# Adapting a Three-Helix Minibinder to a Mixed Greasy and Polar Site

The target is a HipA N-terminal domain-containing protein from Weeksellaceae. The chosen site poses a mixed chemical problem: isoleucine, leucine, proline and phenylalanine side chains want nonpolar cover, while exposed backbone, serine, asparagine and lysine groups between them want polar or charged partners. A binder has to serve both needs within one small footprint.

All structures here are computer models, and every effect on binding is predicted from those modelled interfaces, not measured.

Target sequence: MLGLGRILAILRKEGSSVSVDEIIDASNSYELQPIVKSFNLFLKDLKVGVLSYSKESSIWHFEYSEEFKNNSNDYNLIIGFPDINKKYESDKLWPFFNIRIPGLKQPKVKEILIKENISPDDNVQLLERFGKRSISNPFELQVNI

Starting binder sequence: NEDYYPYSRDQLIDYIMYLYKELMDDDVDDDEMISLFKALKPLSKETLRAIIKVLEEMLKEKKEEEESQ

Backbone model:
């Protein structure tokens, strides 16, 4: 993705047989597909943080919002994220978010995955479908396009 | 000396439920998880933290056994 502008410049400079319109069309189609998926984490009306997944790097990111940092003395930190100022990265979805996904071996869950064309290996899709709430904690996770 | 001190009771319970799910290799149903939640709900934070330490050790031992295969 990041090199697309360079490719276009090279093609224009060298008089390529590939049409600039075709490249622009492909670029537009590619830009319409989300490369980063993000979720806002809320506690009632308070935005607590942002969870995101980069498809390019296959890395999850989490960080607390400035709103939460400004009110942090009033709230407990989130398990797994003990440093309020750190930008967290992981190749695996953290337990705090992962618990929101139901047991995937359940027949009813398997039926939902098949009917809705959700891959059981795609934690982004699983979080979009199942991840809004956990059984115990009051934090809500909301998709942000 | 309190590994999990800054976390709420609700978060400690969720984490226990996550560890249980991992120990069962994701082979849990919703009724089982609800029953586990109800059993954990009346427990103190101190007890919940103690349960977490035991479950984490069990999961660590499980992973080490799998790696030695």
């Amino acid at each position: 993705m990041l090199g697309l502008g360079r490719i276009l410049a090279i093609l224009r400079k060298e008089g390529s047989s590939v049409s600039v319109d075709e490249i622009i069309d492909a670029s537009n189609s590619y830009e319409l597909q989300p490369i980063v998926k993000s979720f806002n984490l809320f506690l009632k009306d308070l935005k607590v943080g942002v969870l995101s997944y980069s498809k390019e790097s296959s890395i999850w990111h989490f960080e607390y919002s400035e709103e939460f940092k400004n009110n942090s003395n009033d709230y407990n930190l989130i398990i797994g994220f003990p440093d309020i100022n750190k930008k967290y990265e992981s190749d695996k979805l953290w337990p705090f978010f992962n618990i929101r996904i139901p047991g995937l071996k359940q027949p009813k869950v398997k039926e939902i995955l098949i009917k809705e064309n959700i891959s059981p290996d795609d934690n982004v899709q699983l979080l979009e479908r199942f991840g809004k709430r956990s059984i115990s904690n009051p934090f809500e996770l909301q998709v942000n396009i | 000396n309190e590994d999990y001190y800054p976390y709420s009771r609700d978060q400690l319970i969720d984490y226990i439920m996550y560890l249980y799910k991992e120990l069962m290799d994701d082979d849990v149903d919703d009724d089982e998880m609800i029953s586990l939640f109800k059993a954990l709900k009346p427990l103190s934070k101190e007890t919940l933290r103690a349960i977490i330490k035991v479950l984490e050790e069990m999961l660590k031992e499980k992973k080490e056994e799998e790696e030695s295969q």

The binder has 69 residues. In the starting model, its N-terminal loop and first helix cover target residues Leu77 to Ile79, Pro95 to Ile99 and Ser136 to Pro138. The acidic loop after that helix, with the start of helix 2, meets target residues Leu104 to Gln106. Each trial below changes the best design so far.

## Trial 1: Met17Tyr and Tyr18Trp

Together, these helix 1 mutations come out far behind in the prediction, so the starting design stands. Tyr17 still packs on target Ile99 and Ile135, as Met17 did. Trp18 keeps Tyr18's packing on Pro95, Asn98 and Ile99 and adds a hydrogen bond to Asn98. Elsewhere, binder Asp30 loses its side-chain hydrogen bond to Gln106, and Phe37 no longer packs on Ile135. The contacts at the mutated positions do not explain so large a drop.

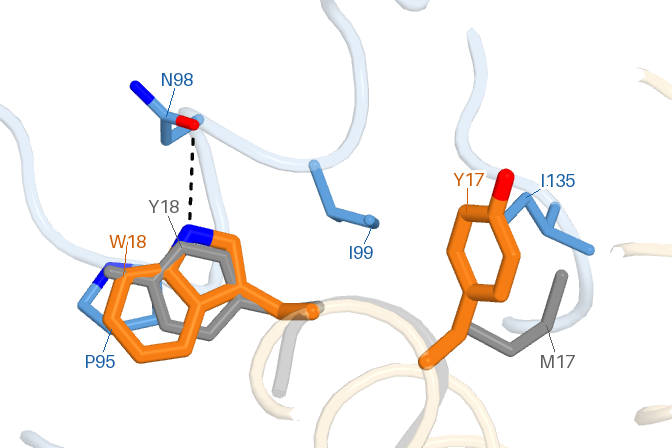
Close-up of Met17Tyr and Tyr18Trp, old side chains gray and new ones orange, with target Pro95, Asn98, Ile99 and Ile135 in blue. Each close-up shows one of several predicted models, with close polar atoms joined by dashes; the description keeps to bonds found in a majority of the models.

## Trial 2: Tyr18Trp and Met24Lys

This pair is predicted to strengthen binding, and both mutations are carried forward. Trp18 again packs on target Pro95, Asn98 and Ile99 and hydrogen-bonds to Asn98; a broad aromatic ring with a polar NH plausibly suits this mixed patch. Position 24, near the end of helix 1, has no steady target contact before or after. Binder Asp30 also gains a salt bridge with target Lys108. The two mutations are not separated, but Trp18's presence here makes Met17Tyr the likelier problem in trial 1.

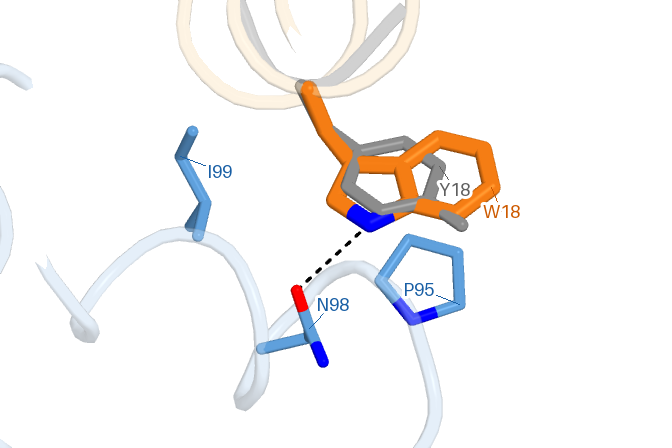
Close-up of Tyr18Trp with target Pro95, Asn98 and Ile99.

## Trial 3: Tyr7Phe and Tyr15Arg

The double mutant comes out behind in the prediction and is set aside. In the N-terminal loop, Tyr7 packs on target Leu77, Ile78 and Ile79; Phe7 keeps only the two isoleucines. On helix 1, Arg15 retains Tyr15's packing on Ile79 and Pro95, though a charged side chain is probably less at home against these nonpolar residues. Nearby, Tyr4 loses its packing on Ile79 and Pro6 its backbone hydrogen bond to Asn76. Either mutation could be responsible.

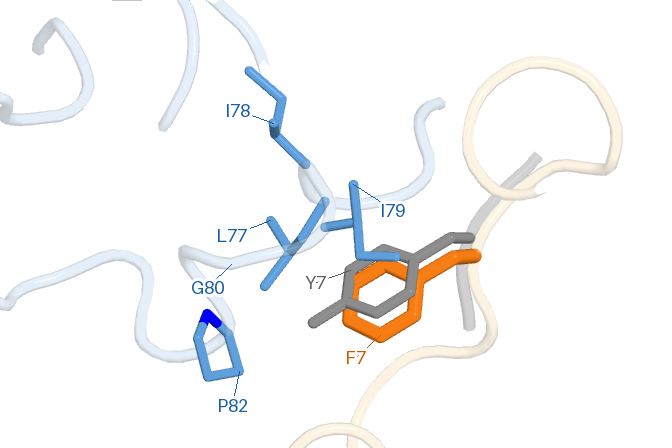
Close-up of Tyr7Phe with target Leu77, Ile78, Ile79, Gly80 and Pro82.

## Trial 4: Lys21Gln and Val28Ile

Binding is predicted to weaken greatly, and the best design so far remains that of trial 2. Lys21, on helix 1, hydrogen-bonds through its side chain to the backbone of target Ile101. Gln21 is shorter and uncharged, and makes only slight contact with Ile99, Ile101 and Gly103, which may account for part of the loss. In the following loop, Ile28 touches Gly103 and Gln106 as lightly as Val28 did. Asp26 also loses its hydrogen bond to the backbone of Leu104.

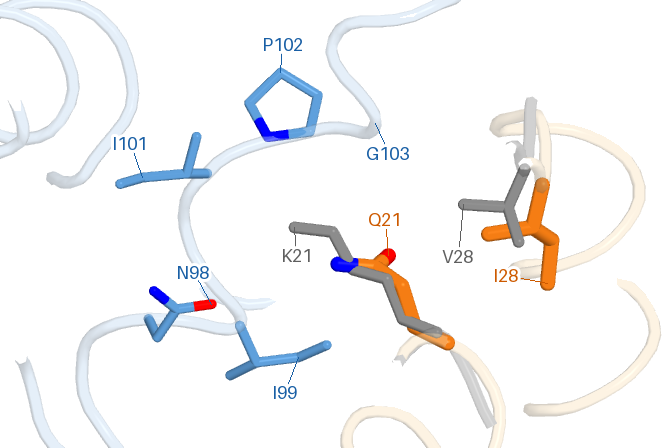
Close-up of Lys21Gln and Val28Ile with target Asn98, Ile99, Ile101, Pro102 and Gly103.

## Trial 5: Pro6Gln and Ile13Trp

These two mutations leave the variant far behind in the prediction, and neither is kept. Before the change, loop residue Pro6 makes a backbone hydrogen bond to target Asn76, and Ile13, on helix 1, packs on Ser136. Afterwards the model cannot place the binder reliably, so there are no new contacts to interpret. Tryptophan's much greater bulk at position 13 is one possible cause, but Pro6Gln cannot be excluded.

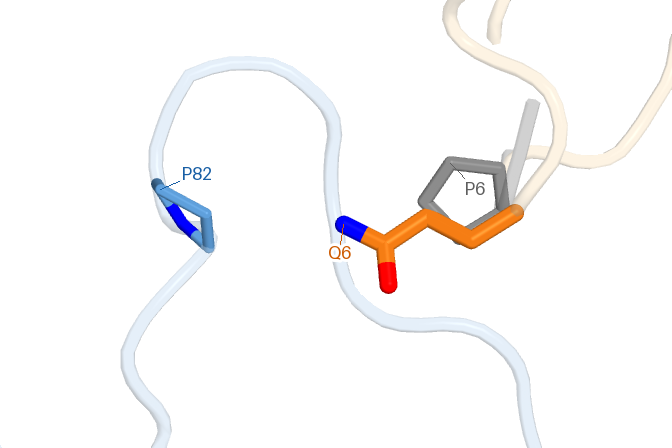
Close-up of Pro6Gln with target Pro82.

## Trial 6: Tyr4Trp and Lys21Arg

The prediction barely moves, and the best design so far is retained. Trp4, in the N-terminal loop, packs on target Ile79 just as Tyr4 does. Arg21 keeps the hydrogen bond to the backbone of Ile101, adds others to the backbone and side chain of Asn98, and packs on Ile99. Arginine preserves lysine's positive charge, a likely reason the site tolerates it. The extra contacts bring no predicted gain; meanwhile, Asp14 stops packing on Asn137.

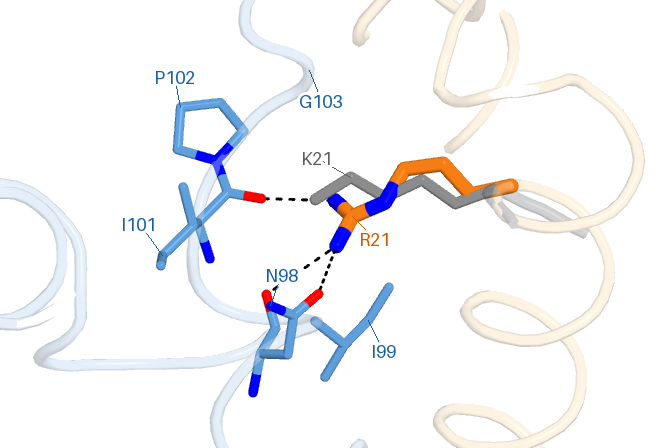
Close-up of Lys21Arg with target Asn98, Ile99, Ile101, Pro102 and Gly103.

## Trial 7: Asp27Leu and Phe37Tyr

This combination is predicted to weaken binding and goes no further. Leu27, in the loop after helix 1, still packs on target Lys105, but it gives up Asp27's negative charge beside that positive lysine, a plausible cost. Tyr37, on helix 2, packs on Ile135 and Ser136 exactly as Phe37 does. Asp14 also loses its hydrogen bond to the backbone of Ser136. The trial does not show which mutation matters more.

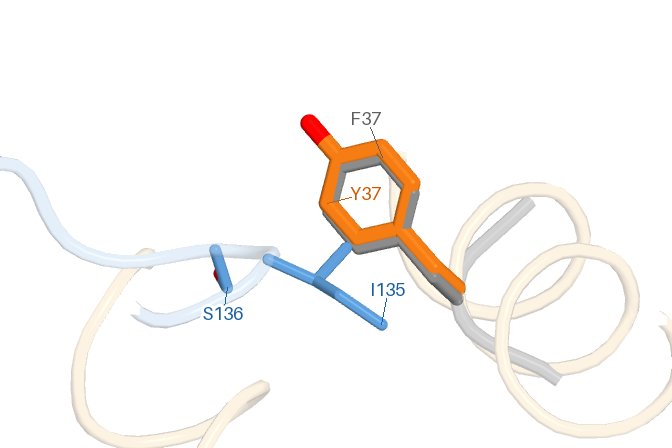
Close-up of Phe37Tyr with target Ile135 and Ser136.

## Trial 8: Asp14Thr and Phe37Lys

The variant comes out far behind in the prediction, leaving the best design so far in place. On helix 1, Asp14 hydrogen-bonds to the side chains of target Ser134 and Asn137 and to the backbone of Ser136 and Asn137. Phe37, on helix 2, packs on Ile135 and Ser136. With both replaced, the binder has no dependable modelled position. Exchanging an aromatic ring for a charged lysine beside Ile135 is a likely contributor, though Asp14Thr is not cleared.

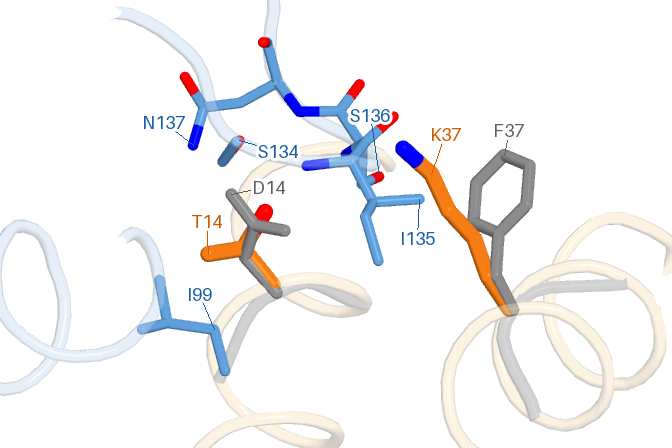
Close-up of Asp14Thr and Phe37Lys, the variant laid onto the earlier design's pose, with target Ile99, Ser134, Ile135, Ser136 and Asn137.

## Trial 9: Asp10Trp and Lys21Trp

With tryptophan at both helix 1 positions, predicted binding falls sharply, and the mutations are dropped. Asp10 packs on target Ser136, Asn137 and Pro138 and makes a backbone hydrogen bond to Ser136. Lys21 reaches the backbone of Ile101. The variant yields no trustworthy placement, so its losses cannot be traced contact by contact. Trp21 does remove the positive charge that Lys21Arg preserves, which may be part of the problem.

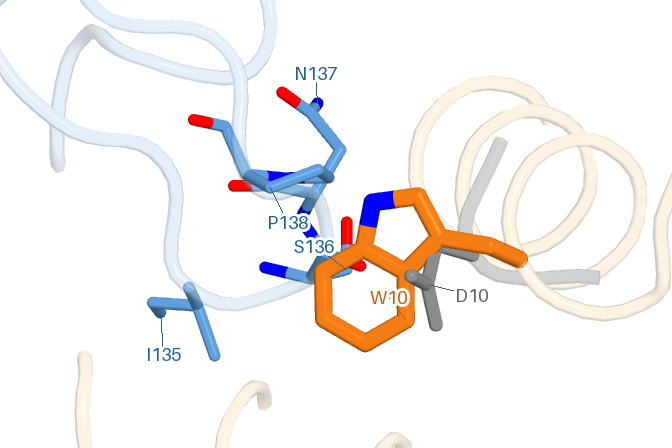
Close-up of Asp10Trp with target Ile135, Ser136, Asn137 and Pro138.

## Trial 10: Asp10Asn and Asp27Leu

Here too the result is far behind in the prediction, and the trial 2 design holds. Asn10 is nearly the same size as Asp10 but uncharged; its contact with target Ser136, Asn137 and Pro138 becomes slight, and the backbone hydrogen bond to Ser136 disappears. Leu27 still packs on Lys105 without offering it a negative charge. Lys21 gains hydrogen bonds to Asn98, but Gln11 loses packing on Phe96. Both mutations remove an acidic group, which may matter near a lysine-bearing surface.

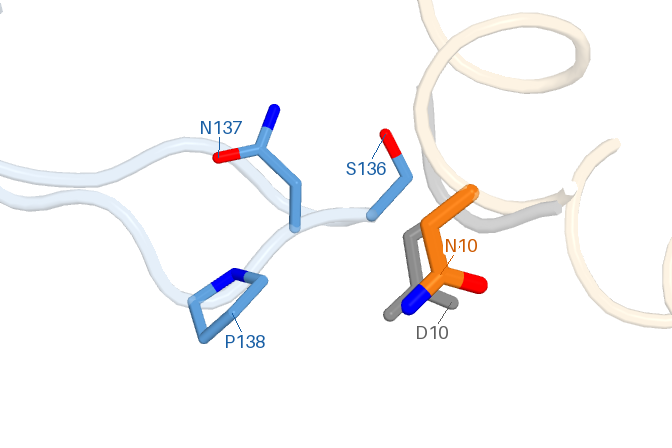
Close-up of Asp10Asn with target Ser136, Asn137 and Pro138.

## Trial 11: Lys21Tyr and Asp30Ser

This pair is predicted to weaken binding greatly and is not adopted. Lys21 supplies the hydrogen bond to the backbone of target Ile101. Asp30, at the start of helix 2, forms backbone and side-chain hydrogen bonds to Gln106 and a salt bridge with Lys108. Serine has no charge with which to keep that salt bridge, a probable loss. The modelled placement is unreliable, however, and Lys21Tyr may be equally to blame.

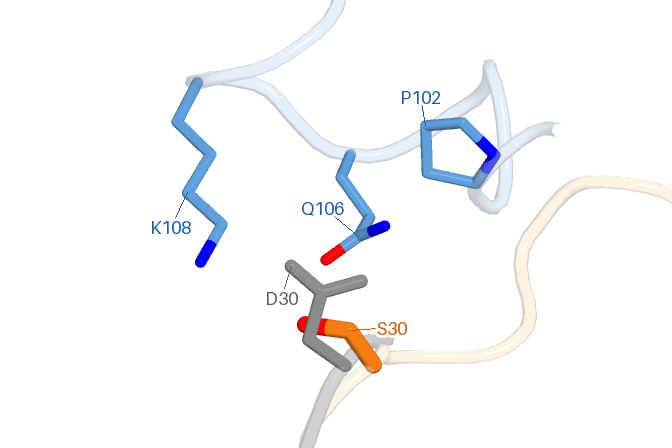
Close-up of Asp30Ser, the variant laid onto the earlier design's pose, with target Pro102, Gln106 and Lys108.

## Trial 12: Pro6Ala and Gln11Arg

The double mutant comes out behind in the prediction, so neither mutation is carried on. Gln11, on helix 1, hydrogen-bonds to the backbone of target Leu77 and Ile79 and packs on Ile78 and Phe96. Arg11 touches that region only lightly; its charge is probably a poorer match for the nonpolar side chains. Ala6 loses Pro6's backbone hydrogen bond to Asn76, and Asp10 loses its contacts with Ser136 and Asn137.

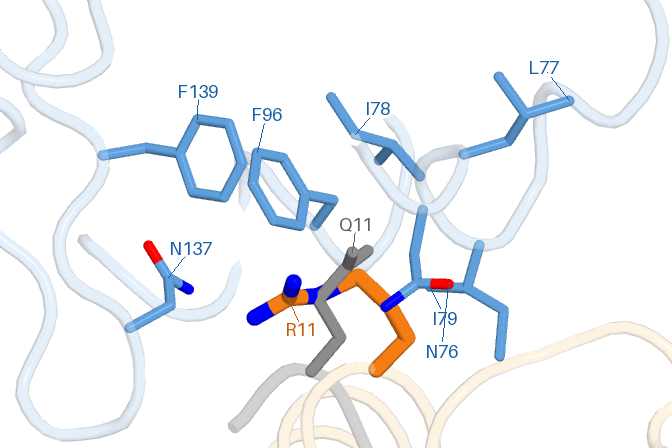
Close-up of Gln11Arg with target Asn76, Leu77, Ile78, Ile79, Phe96, Asn137 and Phe139.

## Trial 13: Asp14Met and Asp26Tyr

Predicted binding drops by a large margin, and the best design so far is unchanged. Met14 packs on target Pro95, Phe96, Ile99 and Ser136, but its nonpolar side chain cannot replace Asp14's hydrogen bonds to Ser134, Ser136 and Asn137. In the loop, Tyr26 finds no steady partner, whereas Asp26 hydrogen-bonds to the backbone of Leu104. More nonpolar contact evidently does not rescue the design, although the two losses remain entangled.

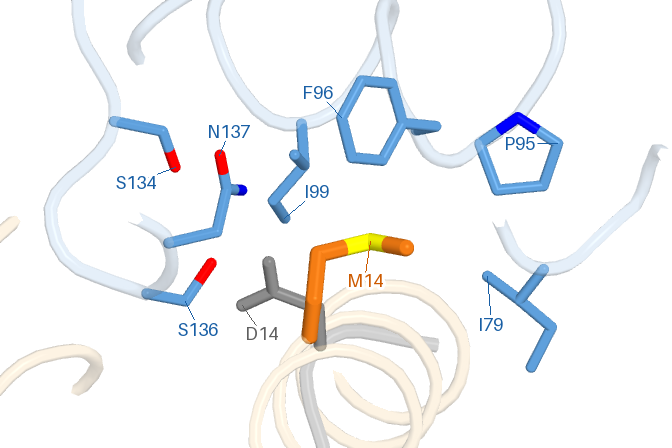
Close-up of Asp14Met with target Ile79, Pro95, Phe96, Ile99, Ser134, Ser136 and Asn137.

## Trial 14: Asp10Tyr and Asp27Met

These replacements come out far behind in the prediction and are discarded. Asp10 packs on target Ser136, Asn137 and Pro138, with a backbone hydrogen bond to Ser136; Asp27 packs on Lys105. Tyr10 and Met27 leave the binder without a settled modelled position. Both remove negative charge, and Tyr10 adds bulk, but the trial cannot say which change does the harm.

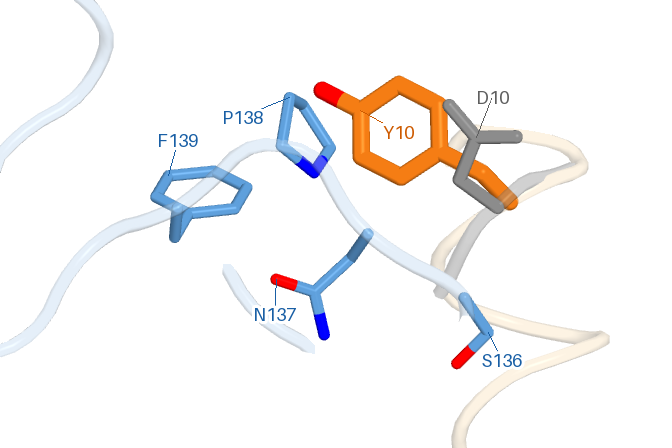
Close-up of Asp10Tyr with target Ser136, Asn137, Pro138 and Phe139.

## Trial 15: Tyr4Ile and Lys21Pro

The outcome is again a large predicted loss, and the trial 2 design stays in place. Tyr4 packs on target Ile79 from the loop, while Lys21 hydrogen-bonds to the backbone of Ile101. No credible arrangement emerges for the variant. Proline within helix 1 probably disrupts the helix as well as removing lysine's charge; the effect of Tyr4Ile remains unresolved.

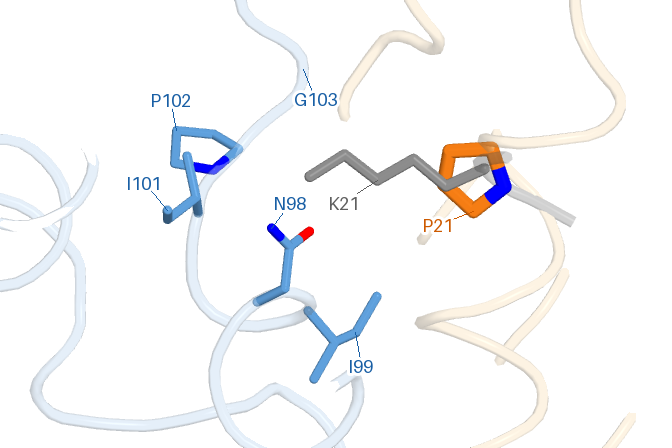
Close-up of Lys21Pro, the variant laid onto the earlier design's pose, with target Asn98, Ile99, Ile101, Pro102 and Gly103.

## Trial 16: Tyr7Trp and Asp29Ser

This variant is predicted to bind far more weakly, so both mutations are left behind. Tyr7 covers target Leu77, Ile78 and Ile79, whereas Trp7 packs only on Ile79, perhaps because the larger ring fits less well. Ser29, in the loop before helix 2, barely reaches Gln106, on which Asp29 packs. Tyr4 also loses its packing on Ile79. Both mutated positions lose contact, so the blame cannot be divided.

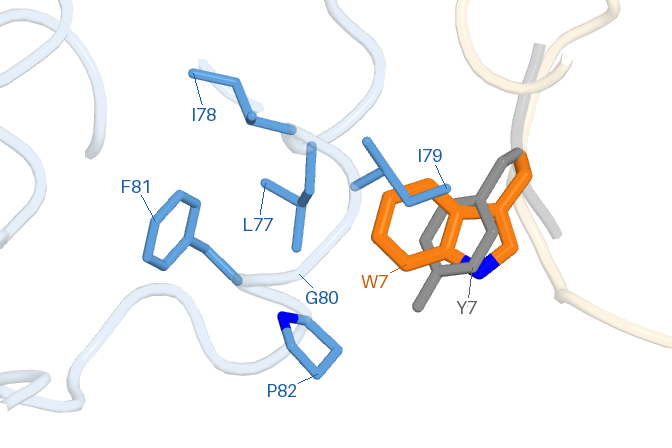
Close-up of Tyr7Trp, the old binder laid onto the new pose, with target Leu77, Ile78, Ile79, Gly80, Phe81 and Pro82.

## Trial 17: Asp14Thr and Leu55Met

The pair comes out ahead in the prediction and becomes the best design so far. Thr14 packs on target Phe96 and hydrogen-bonds to Ser136 and Asn137; a small side chain with both a hydroxyl and a methyl plausibly suits this mixed spot. Position 55, on helix 3, has no steady target contact before or after. The binder shifts on the target: Lys21 gains packing on Ile99 and Ser8 on Asn76, while Pro6 and Asp10 lose backbone hydrogen bonds. Leu55Met may still contribute, but this result makes Phe37Lys the stronger suspect in trial 8.

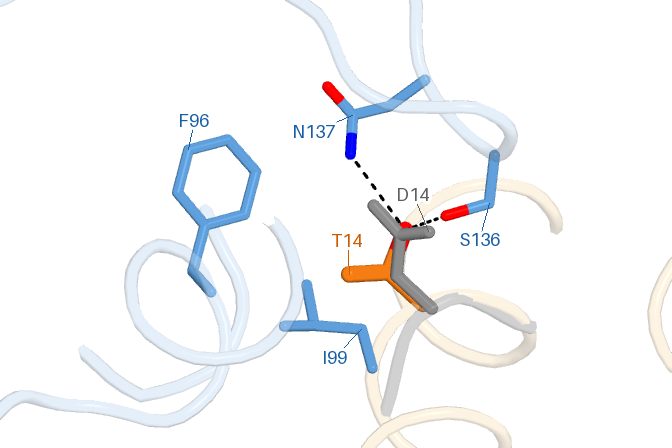
Close-up of Asp14Thr, the old binder laid onto the new pose, with target Phe96, Ile99, Ser136 and Asn137.

## The Overall Best Design

The overall best is the trial 17 design, carrying Tyr18Trp, Met24Lys, Asp14Thr and Leu55Met. It is predicted to bind far more strongly than the starting design.

Final binder sequence: NEDYYPYSRDQLITYIMWLYKELKDDDVDDDEMISLFKALKPLSKETLRAIIKVMEEMLKEKKEEEESQ

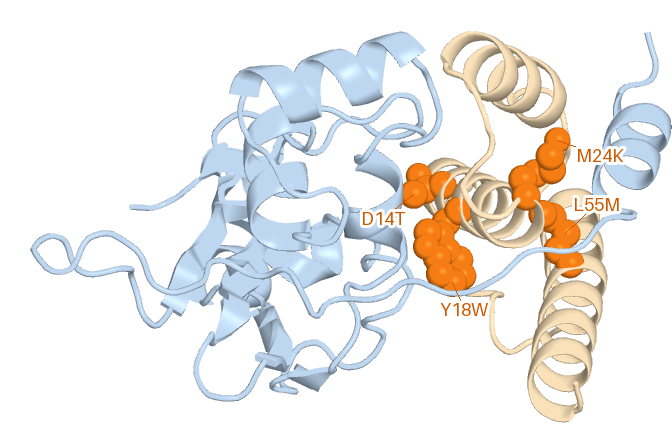
The whole final complex, target pale blue and binder pale orange, with side chains that differ from the start as orange spheres.

## What This Target Wants from a Binder

The predictions favor aromatic cover on the nonpolar patches: Tyr7 over target Leu77 to Ile79, Trp18 over Pro95 to Ile99, and Phe37 against Ile135. Tyr4 and Tyr15 add packing at Ile79. Tryptophan is no universal improvement, since it accompanies losses at positions 7, 10, 13 and 21.

At position 21 they favor a long, positively charged side chain: arginine holds level, while glutamine, tryptophan, tyrosine and proline all appear in much weaker variants. Gln11 suits its position by combining hydrogen bonds with packing. Position 14 favors a small polar side chain such as threonine over methionine.

Acidic residues at positions 26, 27, 29 and 30 suit the stretch from target Leu104 to Lys108, and replacing any of them coincides with a loss. Asp10 is also best left alone, even though its backbone hydrogen bond proves dispensable in the final model. Binder Lys63 lies near target Lys92, a like-charge pairing that remains untested.

The predictions therefore advise against removing acidic groups near the target's lysines, placing charge against its nonpolar patches, or trading hydrogen bonds for grease alone. Because every trial pairs two mutations, these remain leanings, not isolated effects.